The target is a DUF1934 domain-containing protein.

Target sequence: MQKVKIEVLNKKIQEEPIEVVYMGNLEEKDGYTSVTYEESALTGMEGVFTKLHIDQEEMVLFRTGNIESKMIFRKDHKDVFVYKMEVGSMSMAVETKEYSIQEEEGTTHVYIRYRLDIAGDVGEENEMNIHITKKS

Starting nanobody, numbered sequentially along the chain: EVQLVESGGGLVQPGGSLTLSCAASGFTSSNYIMAWYRQAPGKKRELVAYIFSVGIAGYMKSVKGRFTISRDNAKNSVYLQMNSLRAEDTAVYYCAAYDPVSLFLYWGQGTLVTVSS

Predicted complex (target, then binder):
């Protein structure tokens, strides 16, 4: 089981970018990379676990625990999903405009440009950059 | 620049009521799940209530039925109506906004609520 550092940089249009750093685990699967980490107590999201399934065409983001969701980021795809919290849920959609992945020795960079719609209300465009770096 | 500014805290007797307000600037609050957290002295910060952009809300068990979270998207603002206050509700109350995808939280500076005779 490979230890990794996960750096997530998210930028909404007309807002400052935000970076969060996690420590987690990476497993190579048949046809995709699985990355897992626990959400940070810094963000107040203790008890939420994140899993990323990453391949050349898409990233699937799973959350379990106090938040449950599954989001598919694939270029030119609109993924409609349910976002569940302890006592409420709602329909959301992610429309992915760009998806790309760059791999070099020990480091994977995922770039996603998407728009999040909440209950049918059109949201703003986001850029998400994820850097996954293998640690000894 | 993102800011969340809480107001409405103060000293209140047990059984009393307060309304907290949170004014957001530098971002569109309807793109976020808005929440209230609280932190009592010597305790961990805990989630009190949250609200989706369309008004679906959730509450921690100890405040359900006493507290009501609401939002006014046109004013970029979120409120916490606190009724039937108890001594154990004494805390600094923080407004928060989080992005459902990245889970990153913006925090306010907090407003103190003291429930005491």
């Amino acid at each position: 089981m490979q230890k990794v550092k996960i750096e997530v940089l998210n930028k909404k249009i007309q807002e400052e970018p935000i970076e969060v750093v996690y420590m987690g685990n990476l497993e190579e699967k048949d046809g995709y990379t699985s990355v897992t980490y626990e959400e940070s107590a810094l963000t107040g999201m203790e008890g939420v676990f994140t899993k990323l399934h990453i391949d050349q065409e898409e990233m699937v983001l799973f959350r379990t625990g106090n938040i449950e969701s599954k989001m598919i980021f694939r270029k030119d795809h609109k993924d409609v999903f349910v976002y569940k919290m302890e006592v409420g849920s709602m329909s959301m959609a992610v429309e992915t405009k760009e998806y790309s992945i760059q791999e070099e020795e020990g480091t994977t960079h995922v770039y996603i440009r998407y728009r999040l719609d909440i209950a049918g209300d059109v949201g703003e465009e986001n850029e998400m950059n994820i850097h996954i770096t293998k640690k000894s | 620049e993102v800011q969340l500014v809480e107001s409405g805290g103060g000293l209140v007797q047990p059984g009393g009521s307060l309304t907290l307000s949170c004014a957001a600037s530098g971002f569109t609050s309807s793109n976020y799940i808005m929440a209230w957290y609280r932190q009592a002295p010597g305790k961990k910060r805990e989630l009190v209530a949250y609200i989706f952009s369309v008004g679906i809300a959730g509450y921690m068990k100890s405040v359900k039925g006493r507290f009501t979270i609401s939002r006014d998207n046109a004013k970029n603002s979120v409120y916490l109506q606190m009724n039937s206050l108890r001594a154990e509700d004494t805390a600094v109350y923080y407004c928060a906004a989080y992005d459902p995808v990245s889970l990153f939280l913006y925090w306010g500076q907090g407003t103190l609520v003291t429930v005491s005779s």

All structures and binding effects described here were predicted by computer, not measured.

## Round 1: Y32Q

The sequence containing Y32Q was predicted to bind the target far more loosely than the starting design. In the binder's CDR1 loop, Y32 had rested against target K12 and E15 and hydrogen-bonded to E15. With glutamine there, the binder could not be placed reliably, leaving no new contacts to examine. The tyrosine's hold on this charged patch probably mattered, and it was retained.

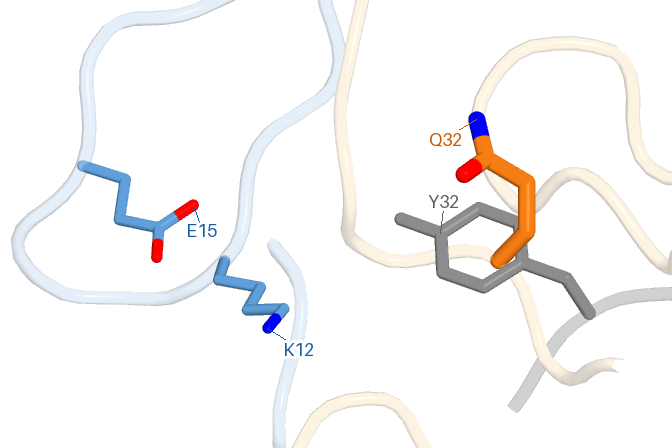
Y32Q beside target K12 and E15, with the old side chain in gray, the new one in orange and target residues in blue. These views use one predicted model apiece and draw its polar contacts as dashes; some don't hold up in repeat predictions, and the text doesn't count them.

## Round 2: N31S

With N31S, the modelled interaction was essentially undisturbed. The CDR1 asparagine had leaned on target E124, and the smaller serine hydrogen-bonded to that same residue. Elsewhere, the backbone of binder P100 lost a hydrogen bond to target R63. Either small polar side chain seemed acceptable at position 31, and the starting design remained the best so far.

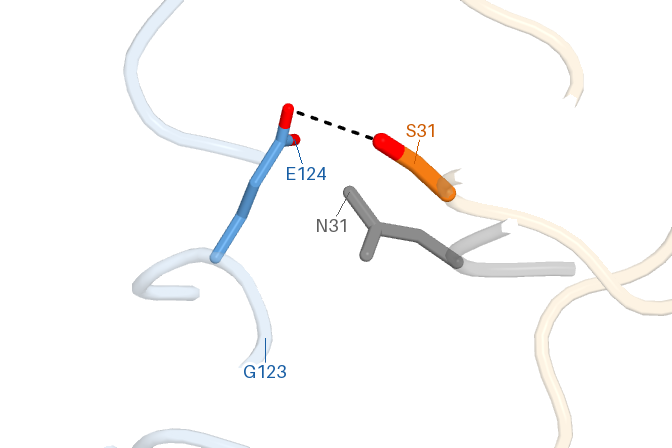
N31S near target G123 and E124.

## Round 3: F52I, S102T and L105R

For F52I, S102T and L105R together, predicted binding improved over the starting design. In CDR2, F52 had touched target Y83, M85, M90 and M92; isoleucine kept M90 and reached I118. In CDR3, threonine at 102 lay against target N10, as serine had. Binder L105 had met target T43, whereas the longer, polar arginine lay along G44 and M45 and hydrogen-bonded to the G44 backbone.

Binder I33 also gained contact with target M90 as binder I56 lost it. No swap could be credited alone, and all three were carried forward.

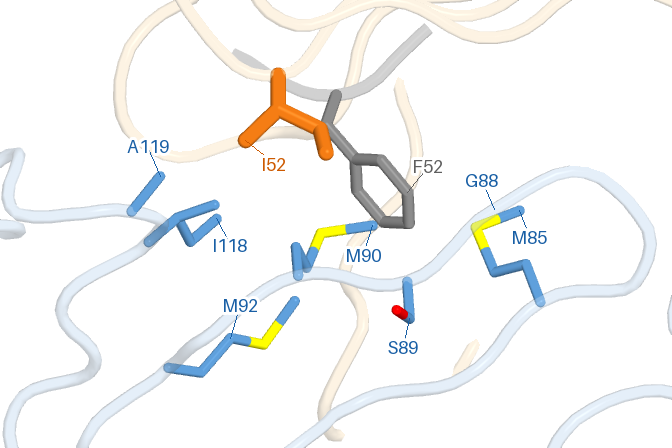
F52I among target M85, M90, M92 and I118.

## Round 4: L103D

L103D was neutral for predicted binding. This CDR3 leucine had sat among target E39, M45, R63 and I67, a site that mixes charged and hydrophobic groups. Aspartate kept M45, formed a salt bridge with R63 and hydrogen-bonded to target Y83, but also brought its negative charge close to E39. Repulsion there may have cancelled the new attractions. The swap was not kept.

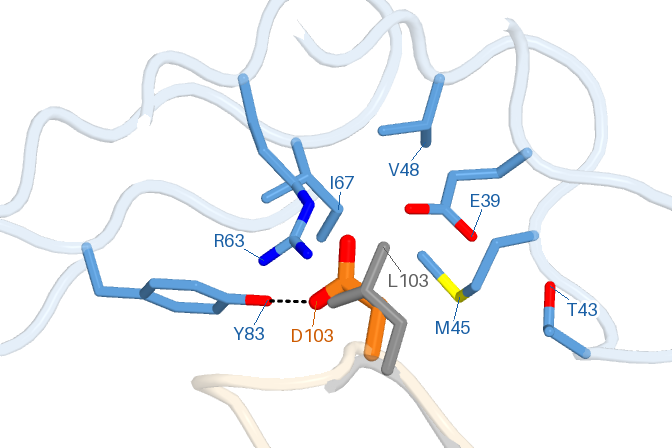
L103D with target E39, M45, R63, I67 and Y83.

## Round 5: Y59K and F104Y

Y59K and F104Y moved predicted binding downward. Position 59 in CDR2 only grazed target V87, whether as tyrosine or lysine. In CDR3, F104 had rested on target I18, and tyrosine kept that contact while adding L42. These contacts did not explain the decline or show which swap caused it, and both were dropped.

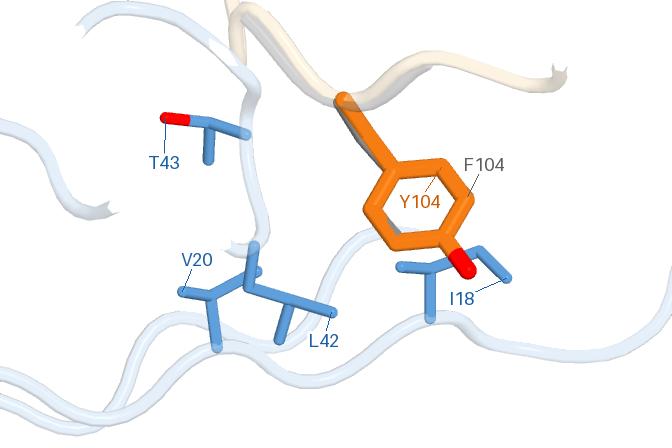
F104Y near target I18, V20, L42 and T43.

## Round 6: L103Y, F104M and Y106V

The sequence containing L103Y, F104M and Y106V, all in CDR3, was predicted to bind much more loosely than the best design so far. Tyrosine at 103 kept leucine's neighbors and added target V48. The flexible methionine at 104 reached beyond target I18 to V8, N10 and V20. At 106, tyrosine had touched target I18, but the short valine found no lasting partner.

Wider contact was evidently no guarantee of a better fit. Crowding at 103 or the loss of the aromatic rings beside target I18 could have been responsible. None of the swaps was kept.

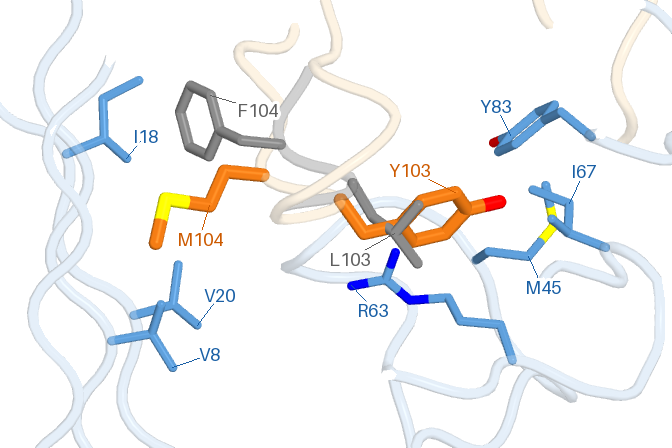
L103Y and F104M with target V8, I18, V20, M45, R63 and I67.

## Round 7: I33Y, V101R and L103K

Due to I33Y, V101R and L103K, the modelled interaction was severely undermined, and the binder settled in a different pose. In CDR3, V101 had nestled among target M71, Y114, L116 and M128, with its backbone hydrogen-bonded to R63. Arginine instead lay against target V87, while lysine at 103 left leucine's site and hydrogen-bonded to target S89. In CDR1, tyrosine at 33 kept isoleucine's contact with target M90 and added I118, A119 and a hydrogen bond to D121.

A long, charged arginine probably could not occupy valine's hydrophobic pocket, although its effect was not isolated. All three swaps were discarded.

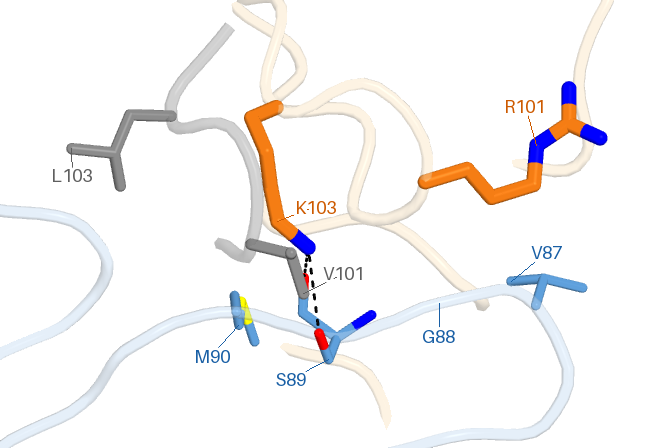
V101R and L103K near target V87, G88, S89 and M90, with the old binder laid onto the new pose.

## Round 8: Y32Q, L103W and Y106N

The combination of Y32Q, L103W and Y106N was unfavorable for predicted binding. Glutamine at 32 still touched target K12 but lost E15 and the hydrogen bond to it. Tryptophan at 103 kept target M45 and I67, exchanging E39 and R63 for Y83, and asparagine at 106 let go of target I18. Binder Y98 and R105 also lost contact with target M45. Round 1 made Y32Q a plausible contributor, though the others may have shared the cost. The set was dropped.

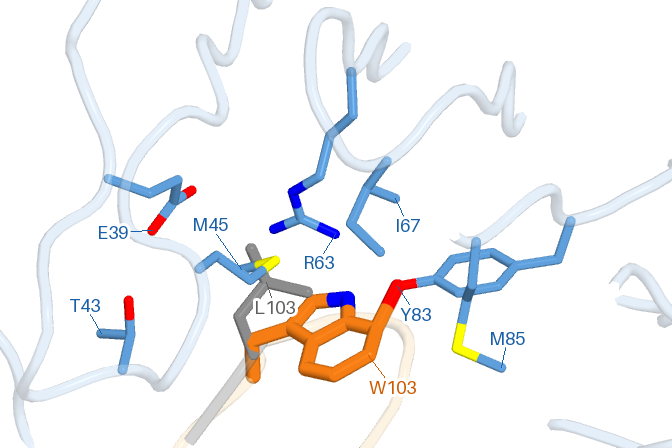
L103W among target E39, M45, R63, I67 and Y83.

## Round 9: R105K

R105K moved predicted binding in neither direction. Lysine preserved the positive charge but only brushed target T43, G44 and M45, without arginine's hydrogen bond to the G44 backbone. That bond therefore seemed to contribute little. The best design so far kept its arginine.

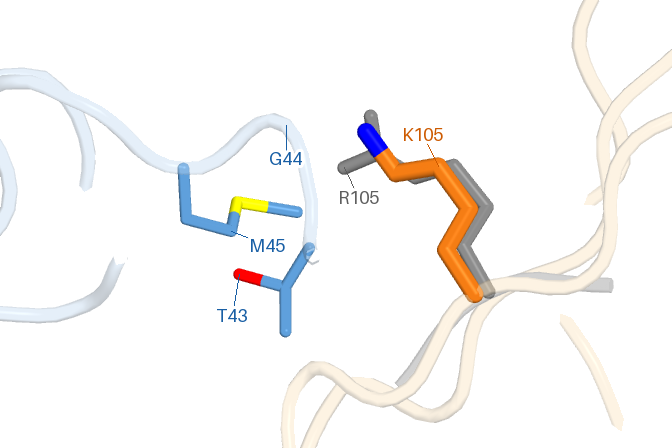
R105K beside target T43, G44 and M45.

## Round 10: R105N

The sequence containing R105N was predicted to bind about as tightly as the best design so far. In place of arginine's contacts with target G44 and M45, the shorter asparagine touched T43 and hydrogen-bonded to its backbone. Binder N31 gained target K12, while binder Y106 lost target I18. Position 105 apparently needed neither length nor a positive charge, but with no gain, the swap was not adopted.

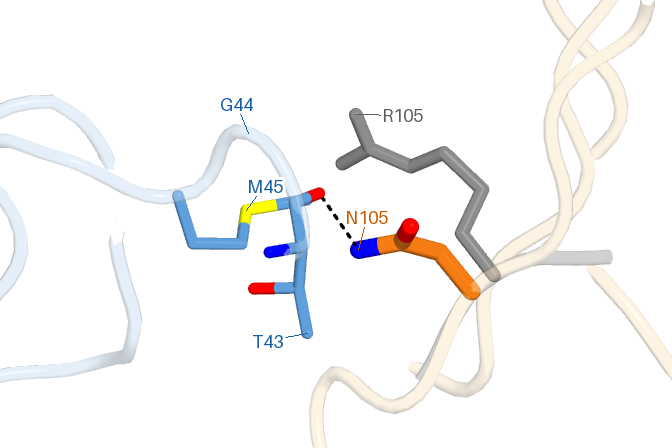
R105N beside target T43, G44 and M45.

## Round 11: P100M and L103Y

For P100M with L103Y, predicted binding weakened sharply relative to the best design so far. In CDR3, P100 had fitted against target Y83, M92, L116 and I118, with a hydrogen bond from its backbone to Y83. Methionine lost that bond and traded I118 for M90. Tyrosine at 103 exchanged target E39 for Y83 and hydrogen-bonded to R63.

Proline restricts the backbone, so replacing it may have loosened the loop. However, L103Y had also been part of the large decline in round 6, and the blame could not be divided. Neither swap was kept.

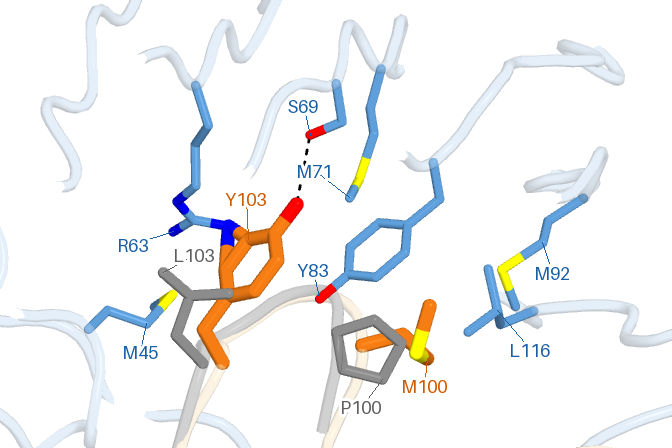
L103Y and P100M with target M45, R63, Y83, M92 and L116.

## Round 12: Y98V and L103F

Y98V and L103F left the modelled interaction about as strong as before. In CDR3, Y98 had touched target M45, Y83 and M85 and hydrogen-bonded to Y83, whereas valine made no steady contact. Phenylalanine at 103 retained leucine's partners and added target V48 and Y83. Either the tyrosine at 98 was dispensable or the two swaps offset each other. The best design so far was unchanged.

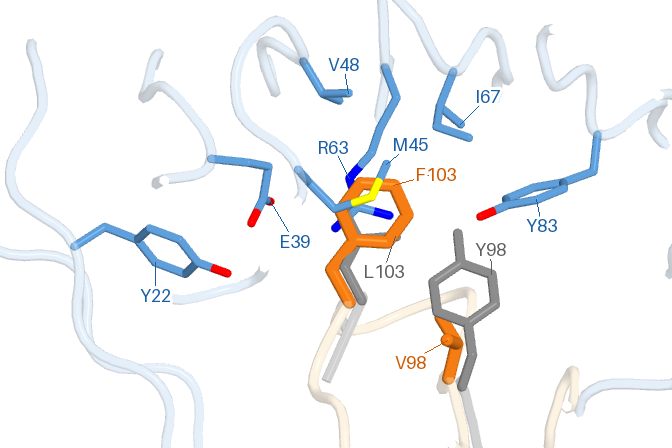
L103F and Y98V with target E39, M45, V48, R63, I67 and Y83.

## Round 13: Y98Q

Y98Q was favorable for predicted binding. Glutamine gave up tyrosine's hydrogen bond and close fit, only skimming target M45, I67 and Y83. Elsewhere, binder I33 gained target Y83 and M85, and binder N31 gained target K12.

Removing the ring may have let CDR1 settle closer. That could be only part of the explanation, since valine, alongside L103F, had brought similar CDR1 contacts without a gain. Y98Q was carried forward.

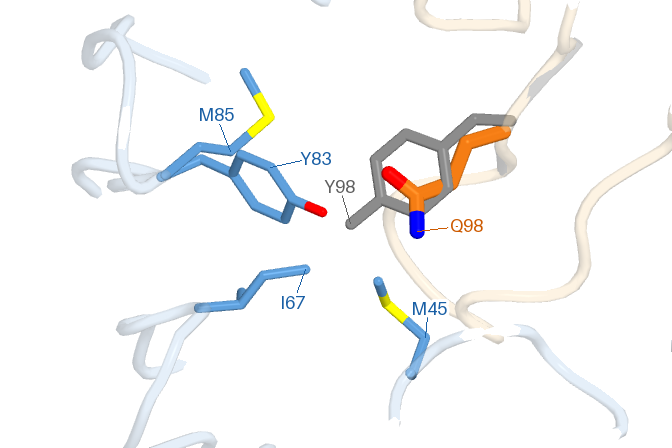
Y98Q near target M45, I67, Y83 and M85.

## Round 14: L103W and R105E

L103W and R105E sent predicted binding steeply downward. Tryptophan kept leucine's target neighbors, now including Y83, and added V48. Glutamate at 105 touched target G44 but lost arginine's hydrogen bond there and its contact with M45. CDR1 also slipped, with binder F27 losing target E15 and binder I33 losing target M85.

Tryptophan's bulk might have displaced the binder, or a negative charge might have been unwelcome at 105. Neither swap was tested alone, and both were dropped.

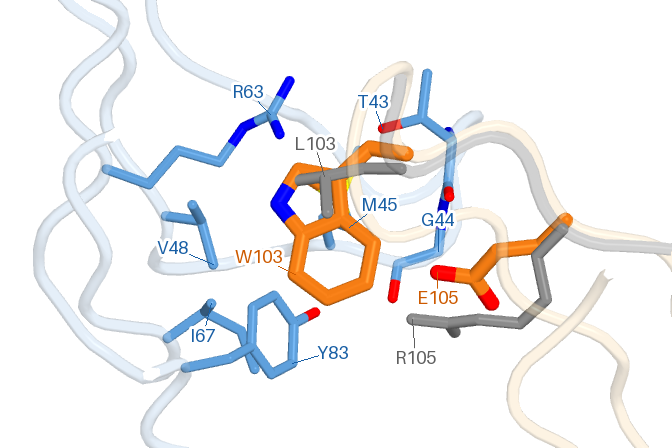
L103W and R105E with target G44, M45, V48, R63, I67 and Y83.

## Round 15: N31S and L103E

The sequence containing N31S and L103E was predicted to bind more tightly than the best design so far. Serine at 31 kept target K12 but gave up asparagine's hydrogen bonds to E124. Glutamate at 103 left target E39 and M45, stayed against R63, I67 and Y83, and formed a salt bridge with R63 and a hydrogen bond to Y83. Binder R105 lost its hydrogen bond to target G44.

Aspartate had made the same polar links in round 4, but glutamate's extra carbon may have allowed them without a close approach to target E39. The earlier neutrality of N31S also pointed toward L103E, though that test used a different background. Both swaps were carried forward.

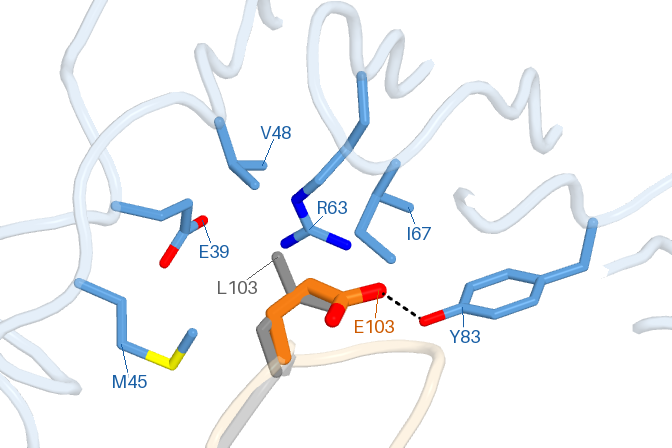
L103E among target E39, M45, R63, I67 and Y83.

## Round 16: I52F, E103L and F104Y

Due to I52F, E103L and F104Y, the modelled interaction was undermined. Phenylalanine at 52 added target M85 and M92 to isoleucine's partners, while binder I33 lost target M85, M90 and M92. Leucine at 103 could form neither the salt bridge to target R63 nor the hydrogen bond to Y83. Tyrosine at 104 kept target I18 and added V20.

Losing glutamate's polar links was a plausible cost, but F104Y had also accompanied a decline in round 5. None of the three was kept.

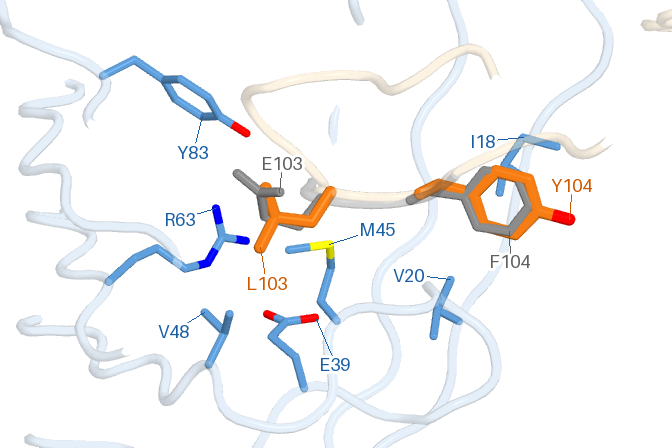
E103L and F104Y with target I18, V20, E39, M45, R63 and Y83.

## Round 17: V54K

For V54K, predicted binding was about level with the best design so far. The CDR2 valine had rested against target D121. Lysine did too and added a hydrogen bond to the backbone of target A119, while binder I33 lost target M85. Placing opposite charges side by side produced no salt bridge here, and valine stayed.

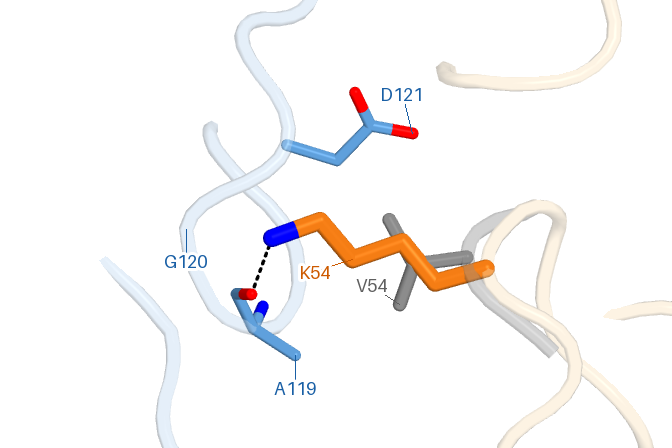
V54K beside target A119, G120 and D121.

## Round 18: Y32R and Y106E

Y32R and Y106E together were neutral for predicted binding. Arginine replaced tyrosine's hydrogen bond to target E15 with a salt bridge, but sat close to the like charge of target K12. Glutamate at 106 scarcely reached target I18, where tyrosine had rested. Binder F104 gained target T43, and binder S31 lost target K12. Unlike glutamine, arginine at 32 preserved a link to target E15, which may explain why it was tolerated. Neither swap was adopted.

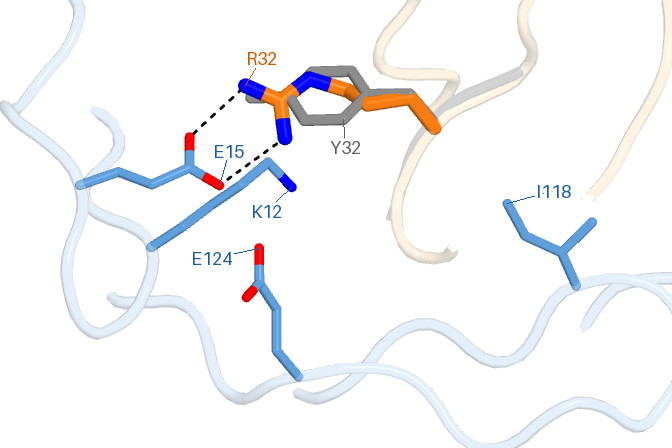
Y32R near target K12, E15, I118 and E124.

## The resulting design

The best design overall came from round 15. It carried N31S, F52I, Y98Q, S102T, L103E and L105R, and was predicted to bind far better than the starting nanobody, with a confidently modelled interface.

Final sequence: EVQLVESGGGLVQPGGSLTLSCAASGFTSSSYIMAWYRQAPGKKRELVAYIISVGIAGYMKSVKGRFTISRDNAKNSVYLQMNSLRAEDTAVYYCAAQDPVTEFRYWGQGTLVTVSS

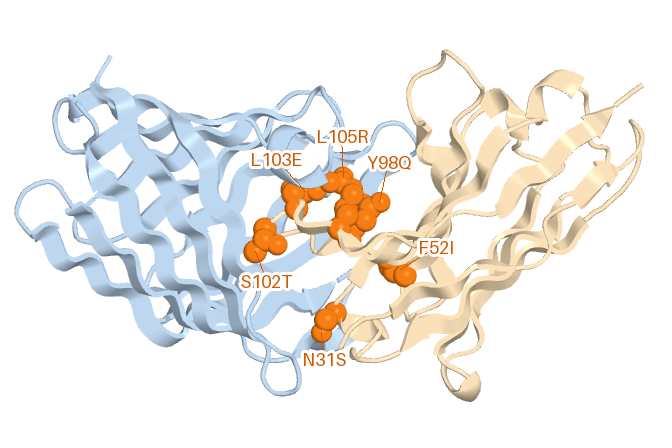
The whole final complex, with the target in pale blue, the binder in pale orange and side chains that differ from the start as orange spheres.

## What this target wants from a binder

The predictions favored a compact hydrophobic center in CDR3, with binder P100 against target Y83, M92 and L116, and binder V101 among target M71, F73, Y114, L116 and M128. Beside it, they favored glutamate at 103, pairing with target R63 and Y83. Leucine and aspartate were tolerated there, as was phenylalanine alongside Y98V. Binder F104 and Y106 covered target I18, although the ring at 106 appeared replaceable.

At the target's charged K12 and E15 patch, binder D99 formed a salt bridge with K12, and position 32 seemed to need a side chain able to bond to E15. Binder I33, Y50 and I52, with framework L47, supplied hydrophobic cover for the target surface around M85 and M90. Glutamine was preferred to tyrosine at binder position 98, while 31, 54 and 105 allowed some variety.

The predictions argued most directly against glutamine at binder position 32. They also disfavored designs with methionine at 100, arginine at 101, tyrosine, tryptophan or lysine at 103, tyrosine or methionine at 104, or glutamate at 105. Those swaps were tried only in combinations, so each is a reason for caution rather than an isolated cause.